The target is a DUF930 domain-containing protein from Microvirga, possibly just one domain of it.

Target sequence: MLPLFEEETRLEQLCDLEAMAQIAALRLFLPDRVVAYAKADTRIVGDTLIADGAAFRSKRLWYGLSFTCGLSANRQAVESFAFTLGSEIPQRLWEKYNLPDPSLDSD

Starting binder, a minibinder of 80 residues: MSLEELKRRVRFYLDGEEVTLDEMLEKLKEYEYYDEVKSIILNVMPFALQPLPRRITFEGFEFVNPNGGLYLKAEGKKKQ

Structure prediction before any mutation:
Amino acid sequence: MLPLFEEETRLEQLCDLEAMAQIAALRLFLPDRVVAYAKADTRIVGDTLIADGAAFRSKRLWYGLSFTCGLSANRQAVESFAFTLGSEIPQRLWEKYNLPDPSLDSD
Amino acid sequence: MSLEELKRRVRFYLDGEEVTLDEMLEKLKEYEYYDEVKSIILNVMPFALQPLPRRITFEGFEFVNPNGGLYLKAEGKKKQ
Repeated sequence: MLPLFEEETRLEQLCDLEAMAQIAALRLFLPDRVVAYAKADTRIVGDTLIADGAAFRSKRLWYGLSFTCGLSANRQAVESFAFTLGSEIPQRLWEKYNLPDPSLDSD
Repeated sequence: MSLEELKRRVRFYLDGEEVTLDEMLEKLKEYEYYDEVKSIILNVMPFALQPLPRRITFEGFEFVNPNGGLYLKAEGKKKQ
């Protein structure tokens, strides 16, 4: 297997940071982590990263998230961003969706 | 920037109709999540004055902030 993840990982991290900033701006959550691929793989179409099955963490709970992250032509900045906030993800599903729990990771 | 200055500079649209902020908030009182939606409106108003296009969906409400306007589509669940 020789996938080239480095650029896609960078773009995903850039979009995750934008997601957290925009969610925090709503003053309803304190997001500190995004997993863009929790329920589904991400996709890149042109200069747009699409995360239809993302999740974000706020105050030790995970919530559903989907987003569309439009990137600049040189892919150094986010130029547009759209997102939908979902419901809390029950803890029984966290392992299925690869959502970390710090207490589980410390082991 | 003060709330009064934002009200003057930002245009508000509810389901395609231009309204005042007070009119928008009064209409929204009939919906579930009114307090949360009000918080979103008040905190994202300044983004209408910024160049980055944003679209937010929360509980049947869609907020779009480009070009000096806050555009809200209110298709949320109404209170019983």

Everything below is computed, not measured: a structure prediction model supplied the poses, and its score for the interface, not a lab assay, decided how each mutant fared.

With L52M, the binder was predicted to bind the target about as well as before. Residue 52 sits in the binder's loop just ahead of its second strand, where Leu52 rested against Glu79 and Ser80 on a strand of the target. Met52 kept only the contact with Glu79. Leucine and methionine are both greasy and similar in size, which may be why the swap mattered so little. The working design kept Leu52.

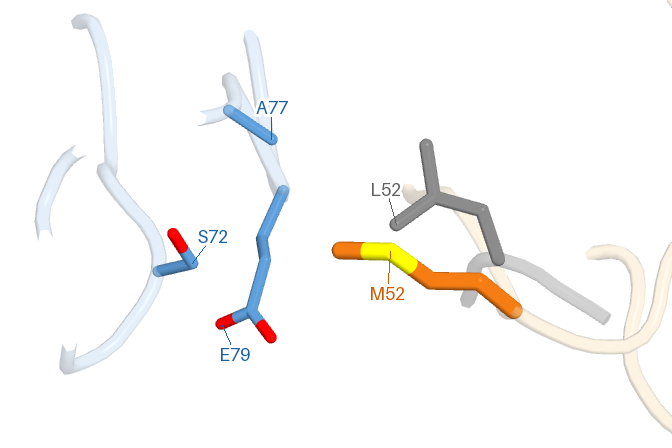
L52M beside target residues Ser72, Ala77 and Glu79, with the old side chain in gray, the new one in orange and the target in blue. These views use one predicted model apiece and draw its polar contacts as dashes; the description keeps to bonds found in a majority of the models.

The next mutant combined S39I with L52M, and the predicted interaction was badly undermined. Ser39 lies on the binder's third helix, where its side chain hydrogen-bonded to the backbone of the target's Leu26. With both mutations in place, the model could not settle on a trustworthy pose, so there are no new contacts to read. L52M had been close to neutral alone, which points to S39I, perhaps because isoleucine's side chain cannot form a hydrogen bond. Neither mutation was kept.

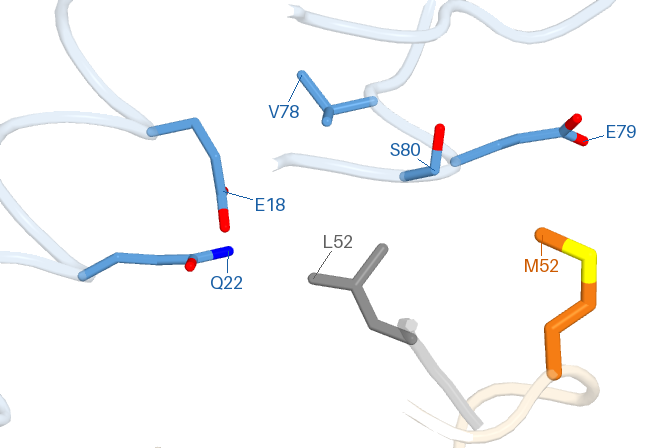
L52M from the double mutant, laid onto the earlier design's pose, near target residues Glu18, Gln22, Val78, Glu79 and Ser80.

Making S39I by itself in this binder sent the expected binding down by a large margin. This mutant separates the two mutations: the isoleucine was enough to do the damage without any help from Met52. Once again the model gave no dependable placement, so what replaced serine's hydrogen bond to Leu26 of the target is unknown. The likeliest reading is that a small polar group was traded for a bulkier, purely greasy one beside a backbone that offers polar contacts. Ser39 stayed.

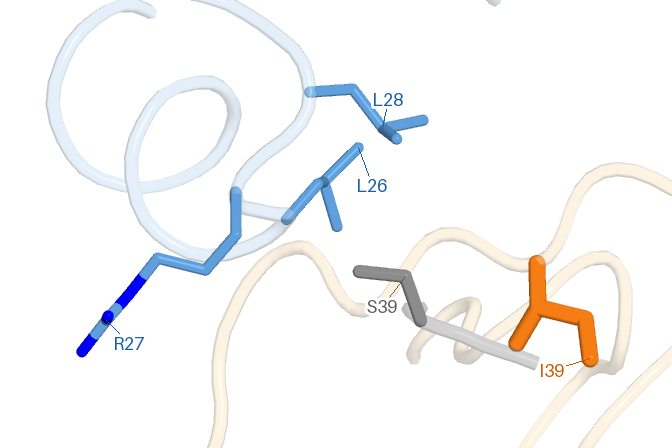
S39I, laid onto the earlier design's pose, near target residues Leu26, Arg27 and Leu28.

Predicted binding to the target after L52M and P53S together: much improved, though tentatively. Residue 53 opens the binder's second strand, which pairs with the target strand running through Phe81 and Phe83. Pro53 touched the target's Ser80 and shared a backbone hydrogen bond with Phe81, and Ser53 did both as well. Met52, meanwhile, now reached the target's Glu18 and Val78. Since L52M alone had changed little, the gain depended on P53S, either by itself or in partnership with Met52. Serine is less rigid than proline, which may suit the start of a strand, but the contacts don't settle it. Both mutations were carried forward.

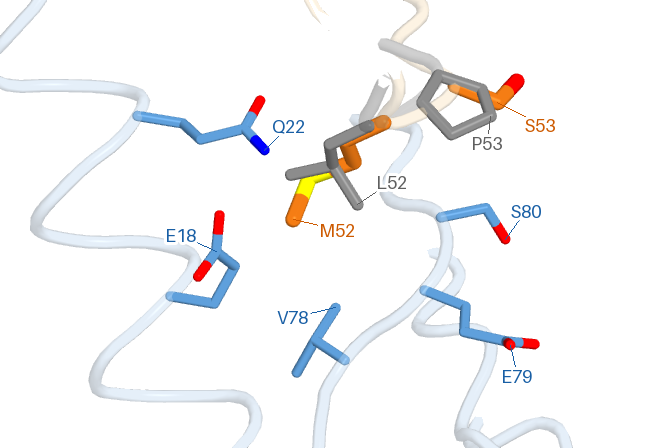
L52M and P53S near target residues Glu18, Gln22, Val78, Glu79 and Ser80.

Against the working design, E36L with S39R was predicted to leave a far poorer binder. Both positions are on the third helix. Glu36 had rested on the target's Leu28, and Ser39 had held its hydrogen bond to the backbone of Leu26. No reliable pose emerged for the pair, so the blame can't be divided with certainty. Arginine can form hydrogen bonds, unlike isoleucine, but it is much larger than serine, and its size may be what this spot could not take. Glu36 and Ser39 both stayed.

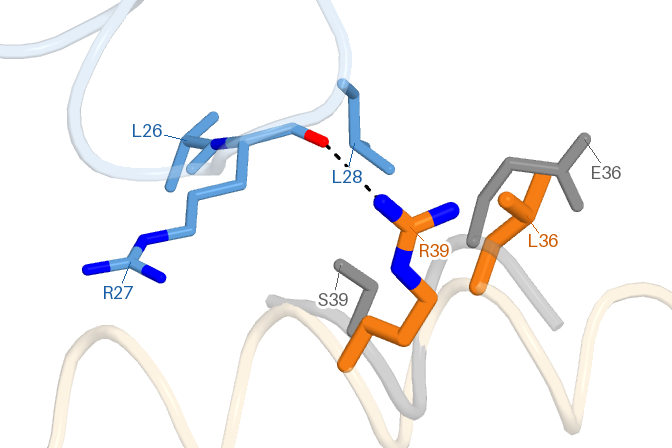
S39R and E36L near target residues Leu26, Arg27 and Leu28.

With D22E and P66E, the binder was predicted to bind the target more readily. Neither residue meets the target: Asp22 is on the binder's second helix and Pro66 on its third strand, and the glutamates that replaced them made no steady contact either. Small shifts appeared elsewhere, with Met52 picking up the target's Ser80 and Asn43 letting go of Leu26. Those don't explain the result. Proline often fits poorly within a strand, so P66E may have helped the binder's own fold, but the two mutations were never tried apart. Both joined the working design.

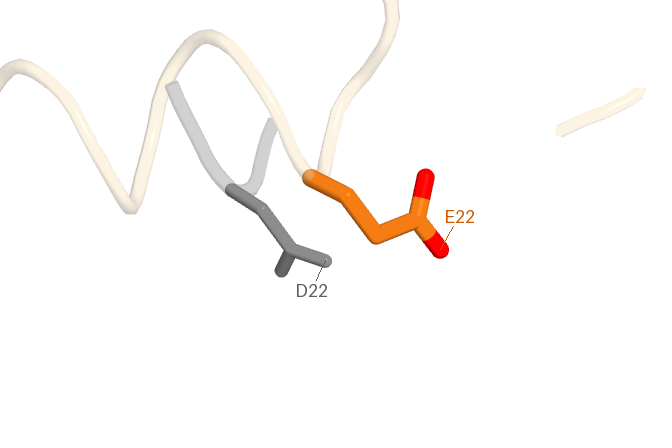
D22E on the binder's second helix, with no target residue close enough to be drawn.

The next mutant carried N65V, and the predicted interaction was reinforced. Residue 65 is on the third strand, next to the new Glu66, and it too lies away from the target. Neither Asn65 nor Val65 touched it. The only recorded change at the interface was a loss, as Met52 gave up Glu79 and Ser80 while keeping Glu18 and Val78. The contacts therefore offer no reason for the gain. Valine is at home in strands, more so than asparagine, so a steadier binder is a fair guess. Val65 was kept.

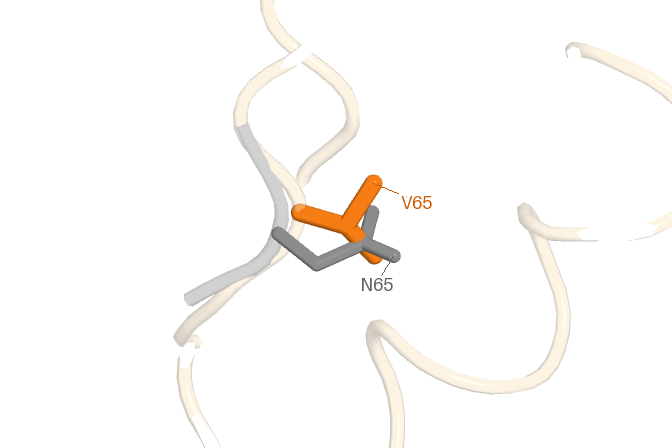
N65V on the binder's third strand, with no target residue close enough to be drawn.

Making I40Y in this binder sent the expected binding down sharply. Ile40 sits on the third helix against the target's Leu26 and Leu28. Tyr40 instead touched Gln22 and Ala25, with hydrogen bonds to both, the one to Ala25 running backbone to backbone. The whole pose moved to allow this. Phe47 lost Ala25, Met52 lost Val78, and Ser53 lost its backbone hydrogen bond with Phe81. Tyrosine is probably too big for the space isoleucine filled, and its new hydrogen bonds did not make up for what was lost. The working design kept Ile40.

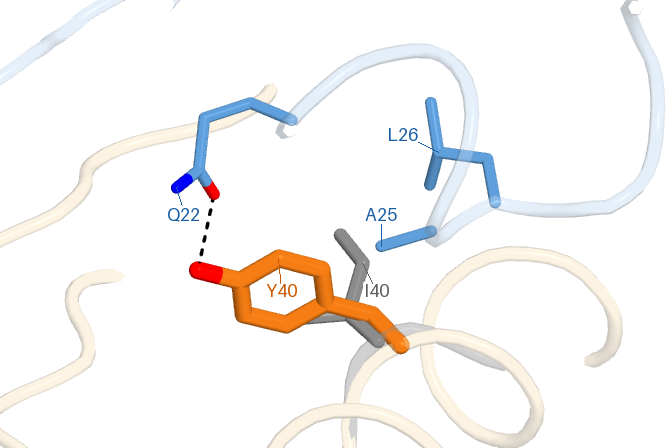
I40Y, with the old binder laid onto the new pose, near target residues Gln22, Ala25 and Leu26.

Predicted binding to the target after E36H and N43Y: greatly reduced, tentatively. Glu36 had touched the target's Leu28, and Asn43, further along the same helix, had rested against Arg27. The model found no pose it could stand behind, so the fate of those contacts is unknown. Tyrosine is far bulkier than asparagine and histidine lacks glutamate's full negative charge; either change could have hurt, and this mutant can't say which did. Neither was adopted.

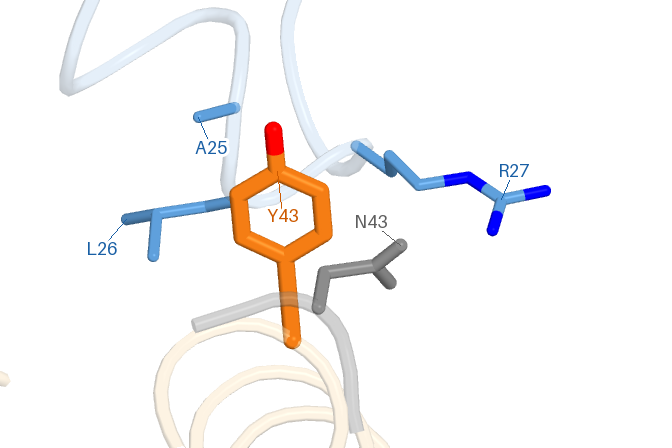
N43Y near target residues Ala25, Leu26 and Arg27.

Against the working design, M52I was predicted to leave a far poorer binder. Met52 had been touching the target's Glu18 and Val78. Ile52 touched neither and met Glu79 instead. Isoleucine is as greasy as methionine but shorter and branched close to the backbone, so it probably could not reach the same places. A greasy side chain alone was evidently not enough at this position. Met52 stayed.

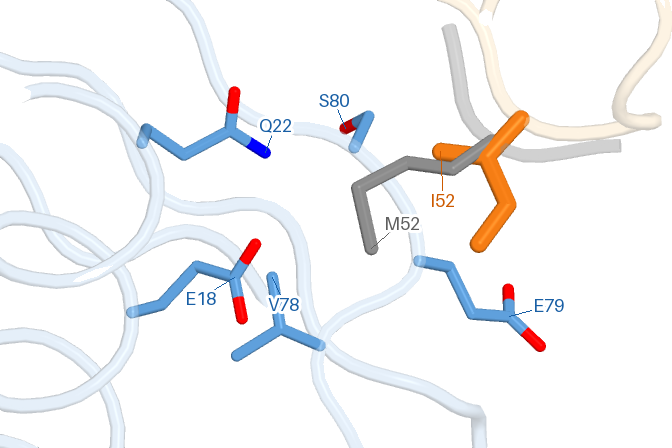
M52I near target residues Glu18, Gln22, Val78, Glu79 and Ser80.

With I40F, the binder was predicted to bind the target much less readily. This put a second aromatic ring where Ile40 met the target's Leu26 and Leu28, this time without tyrosine's hydroxyl. No confident placement came back, so the new contacts can't be described. Because phenylalanine is wholly greasy, tyrosine's polar group can't be the only problem here; the size and flat shape of a ring look like the more probable obstacle. Ile40 stayed.

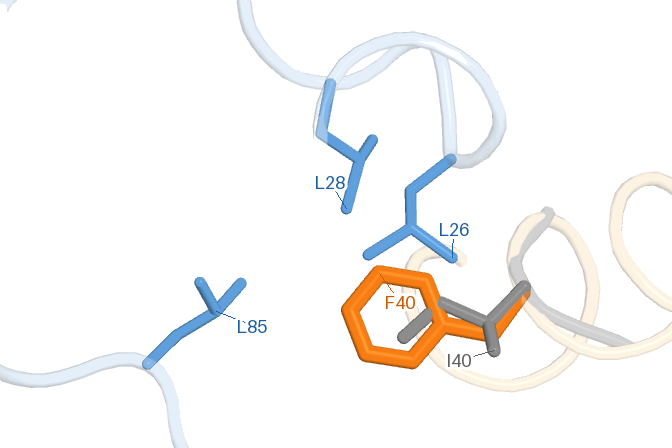
I40F near target residues Leu26, Leu28 and Leu85.

The next mutant paired E36D with I56V, and the predicted interaction was undermined, though not drastically. Ile56 is on the second strand, where it touches the target's Leu26 and Phe83. Val56 met the same two residues, and Asp36 still met Leu28, so the list of contacts does not account for the drop. Each replacement is slightly smaller than the original while keeping its character, and slightly looser packing is one possible cause. Which of the two mattered more is open. Both were dropped.

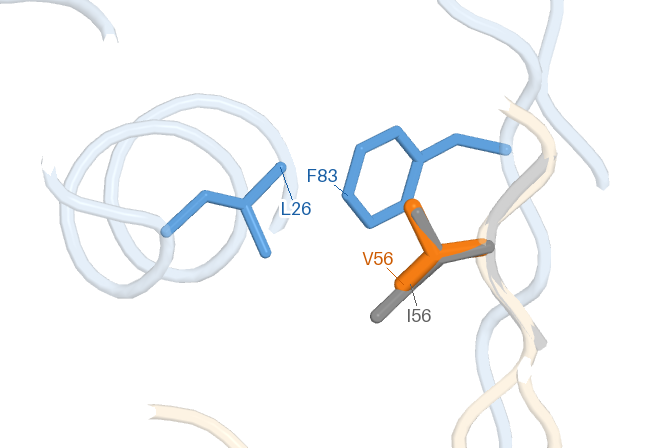
I56V near target residues Leu26 and Phe83.

Making N43D and M52Y together in this binder sent the expected binding down steeply. Asn43 had rested on the target's Arg27, and Met52 on Glu18 and Val78. An aspartate near an arginine sounds attractive on charge alone, yet the model could not place this mutant with confidence. Tyrosine is bulky and rigid compared with methionine, which may have been the larger fault, but the pair was not separated. The working design was unchanged.

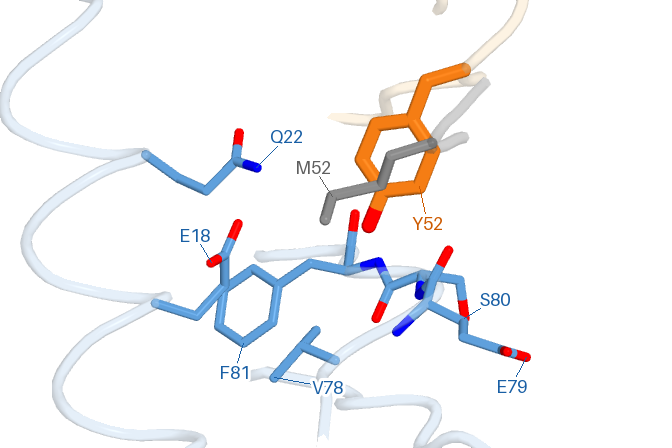
M52Y near target residues Glu18, Gln22, Val78, Glu79, Ser80 and Phe81.

Predicted binding to the target after E36F and R54T: greatly reduced, tentatively. Phe36 kept Leu28 of the target and added Phe29. Arg54, on the second strand, had rested against Gln22, and Thr54 formed a hydrogen bond to that same residue. Ser39, Asn43 and Met52 each gained a contact as well, while Ile56 lost Leu26. On paper that is mostly gain, so the contacts do not explain the fall. One possibility is that the large, greasy Phe36 disturbed how the helix sat. Neither mutation was kept.

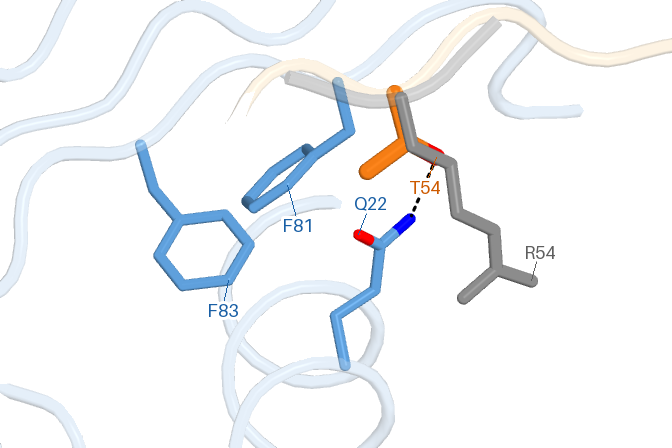
R54T near target residues Gln22, Phe81 and Phe83.

Against the working design, I40L was predicted to leave a far poorer binder. This was a gentle swap, since leucine has the same number of atoms as isoleucine and is just as greasy. Leu40 even touched the same target residues, Leu26 and Leu28. What disappeared was the nearby hydrogen bond from Ser39 to the backbone of Leu26. The different branching of leucine may have nudged the helix enough to break it. Ile40 stayed.

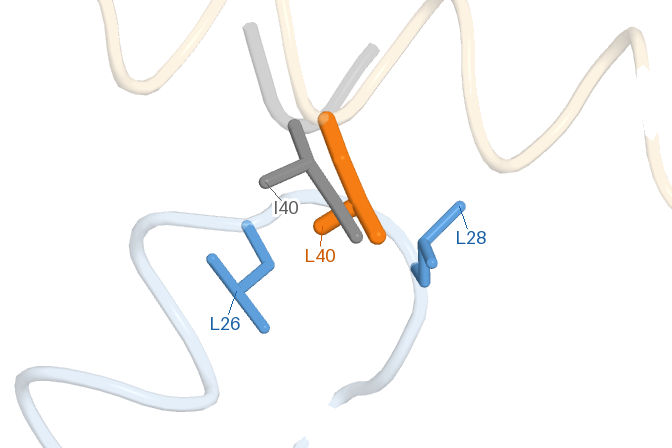
I40L near target residues Leu26 and Leu28.

With I40V and N43Q, the binder was predicted to bind the target less readily, by a moderate margin. Val40 held on to the target's Leu26 but lost Leu28. Gln43 did more than Asn43 had, touching both Leu26 and Arg27 and hydrogen-bonding to Arg27. Valine has isoleucine's branching but is one carbon shorter, which probably explains the lost contact, and the extra reach of Gln43 did not rescue the pair. Neither was adopted.

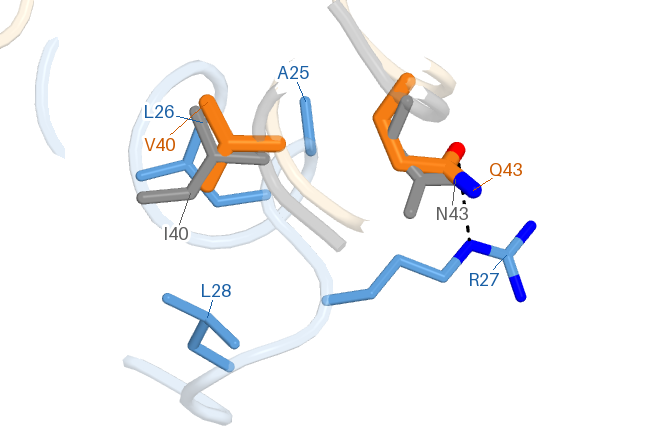
N43Q and I40V near target residues Ala25, Leu26, Arg27 and Leu28.

The best design overall was therefore the one carrying D22E, L52M, P53S, N65V and P66E, predicted to be a far better binder than the starting one.

Final binder: MSLEELKRRVRFYLDGEEVTLEEMLEKLKEYEYYDEVKSIILNVMPFALQPMSRRITFEGFEFVVENGGLYLKAEGKKKQ

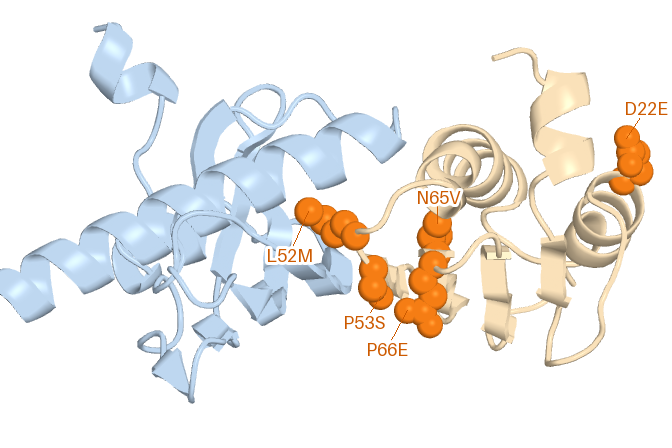
The whole final complex, with the target in pale blue, the binder in pale orange and the side chains that differ from the start as orange spheres.

What the predictions favor for this target is a binder that does two jobs at once: a helix laid against the stretch from Ala25 to Leu28, and a strand paired with the target strand through Phe81, Phe83 and Leu85.

On the helix, position 39 wants a small side chain that can hydrogen-bond to the backbone of the target's Leu26. Isoleucine failed there alone, and arginine failed alongside another mutation. Position 40 wants isoleucine itself, against Leu26 and Leu28: tyrosine, phenylalanine and leucine each did badly alone, and valine did less badly in a pair. Glu36 and Asn43 are best left alone, with less certainty, because every replacement there was tested with a second mutation.

In the loop, position 52 favors a long, flexible, greasy side chain. Methionine suited it in the improved design, isoleucine did not, and tyrosine failed in a pair. Serine at 53 came with a large predicted gain, though only ever tested together with Met52. Along the strand, Arg54 and Ile56 look worth keeping, again on evidence from pairs, while Phe47, Arg55, Thr57 and Phe58 were never varied.

Two habits are worth avoiding. One is counting contacts, since mutants that gained contacts or hydrogen bonds still fell well behind. The other is looking only at the interface, since changes at 22, 65 and 66, all clear of the target, went with better predictions, perhaps by steadying the binder itself.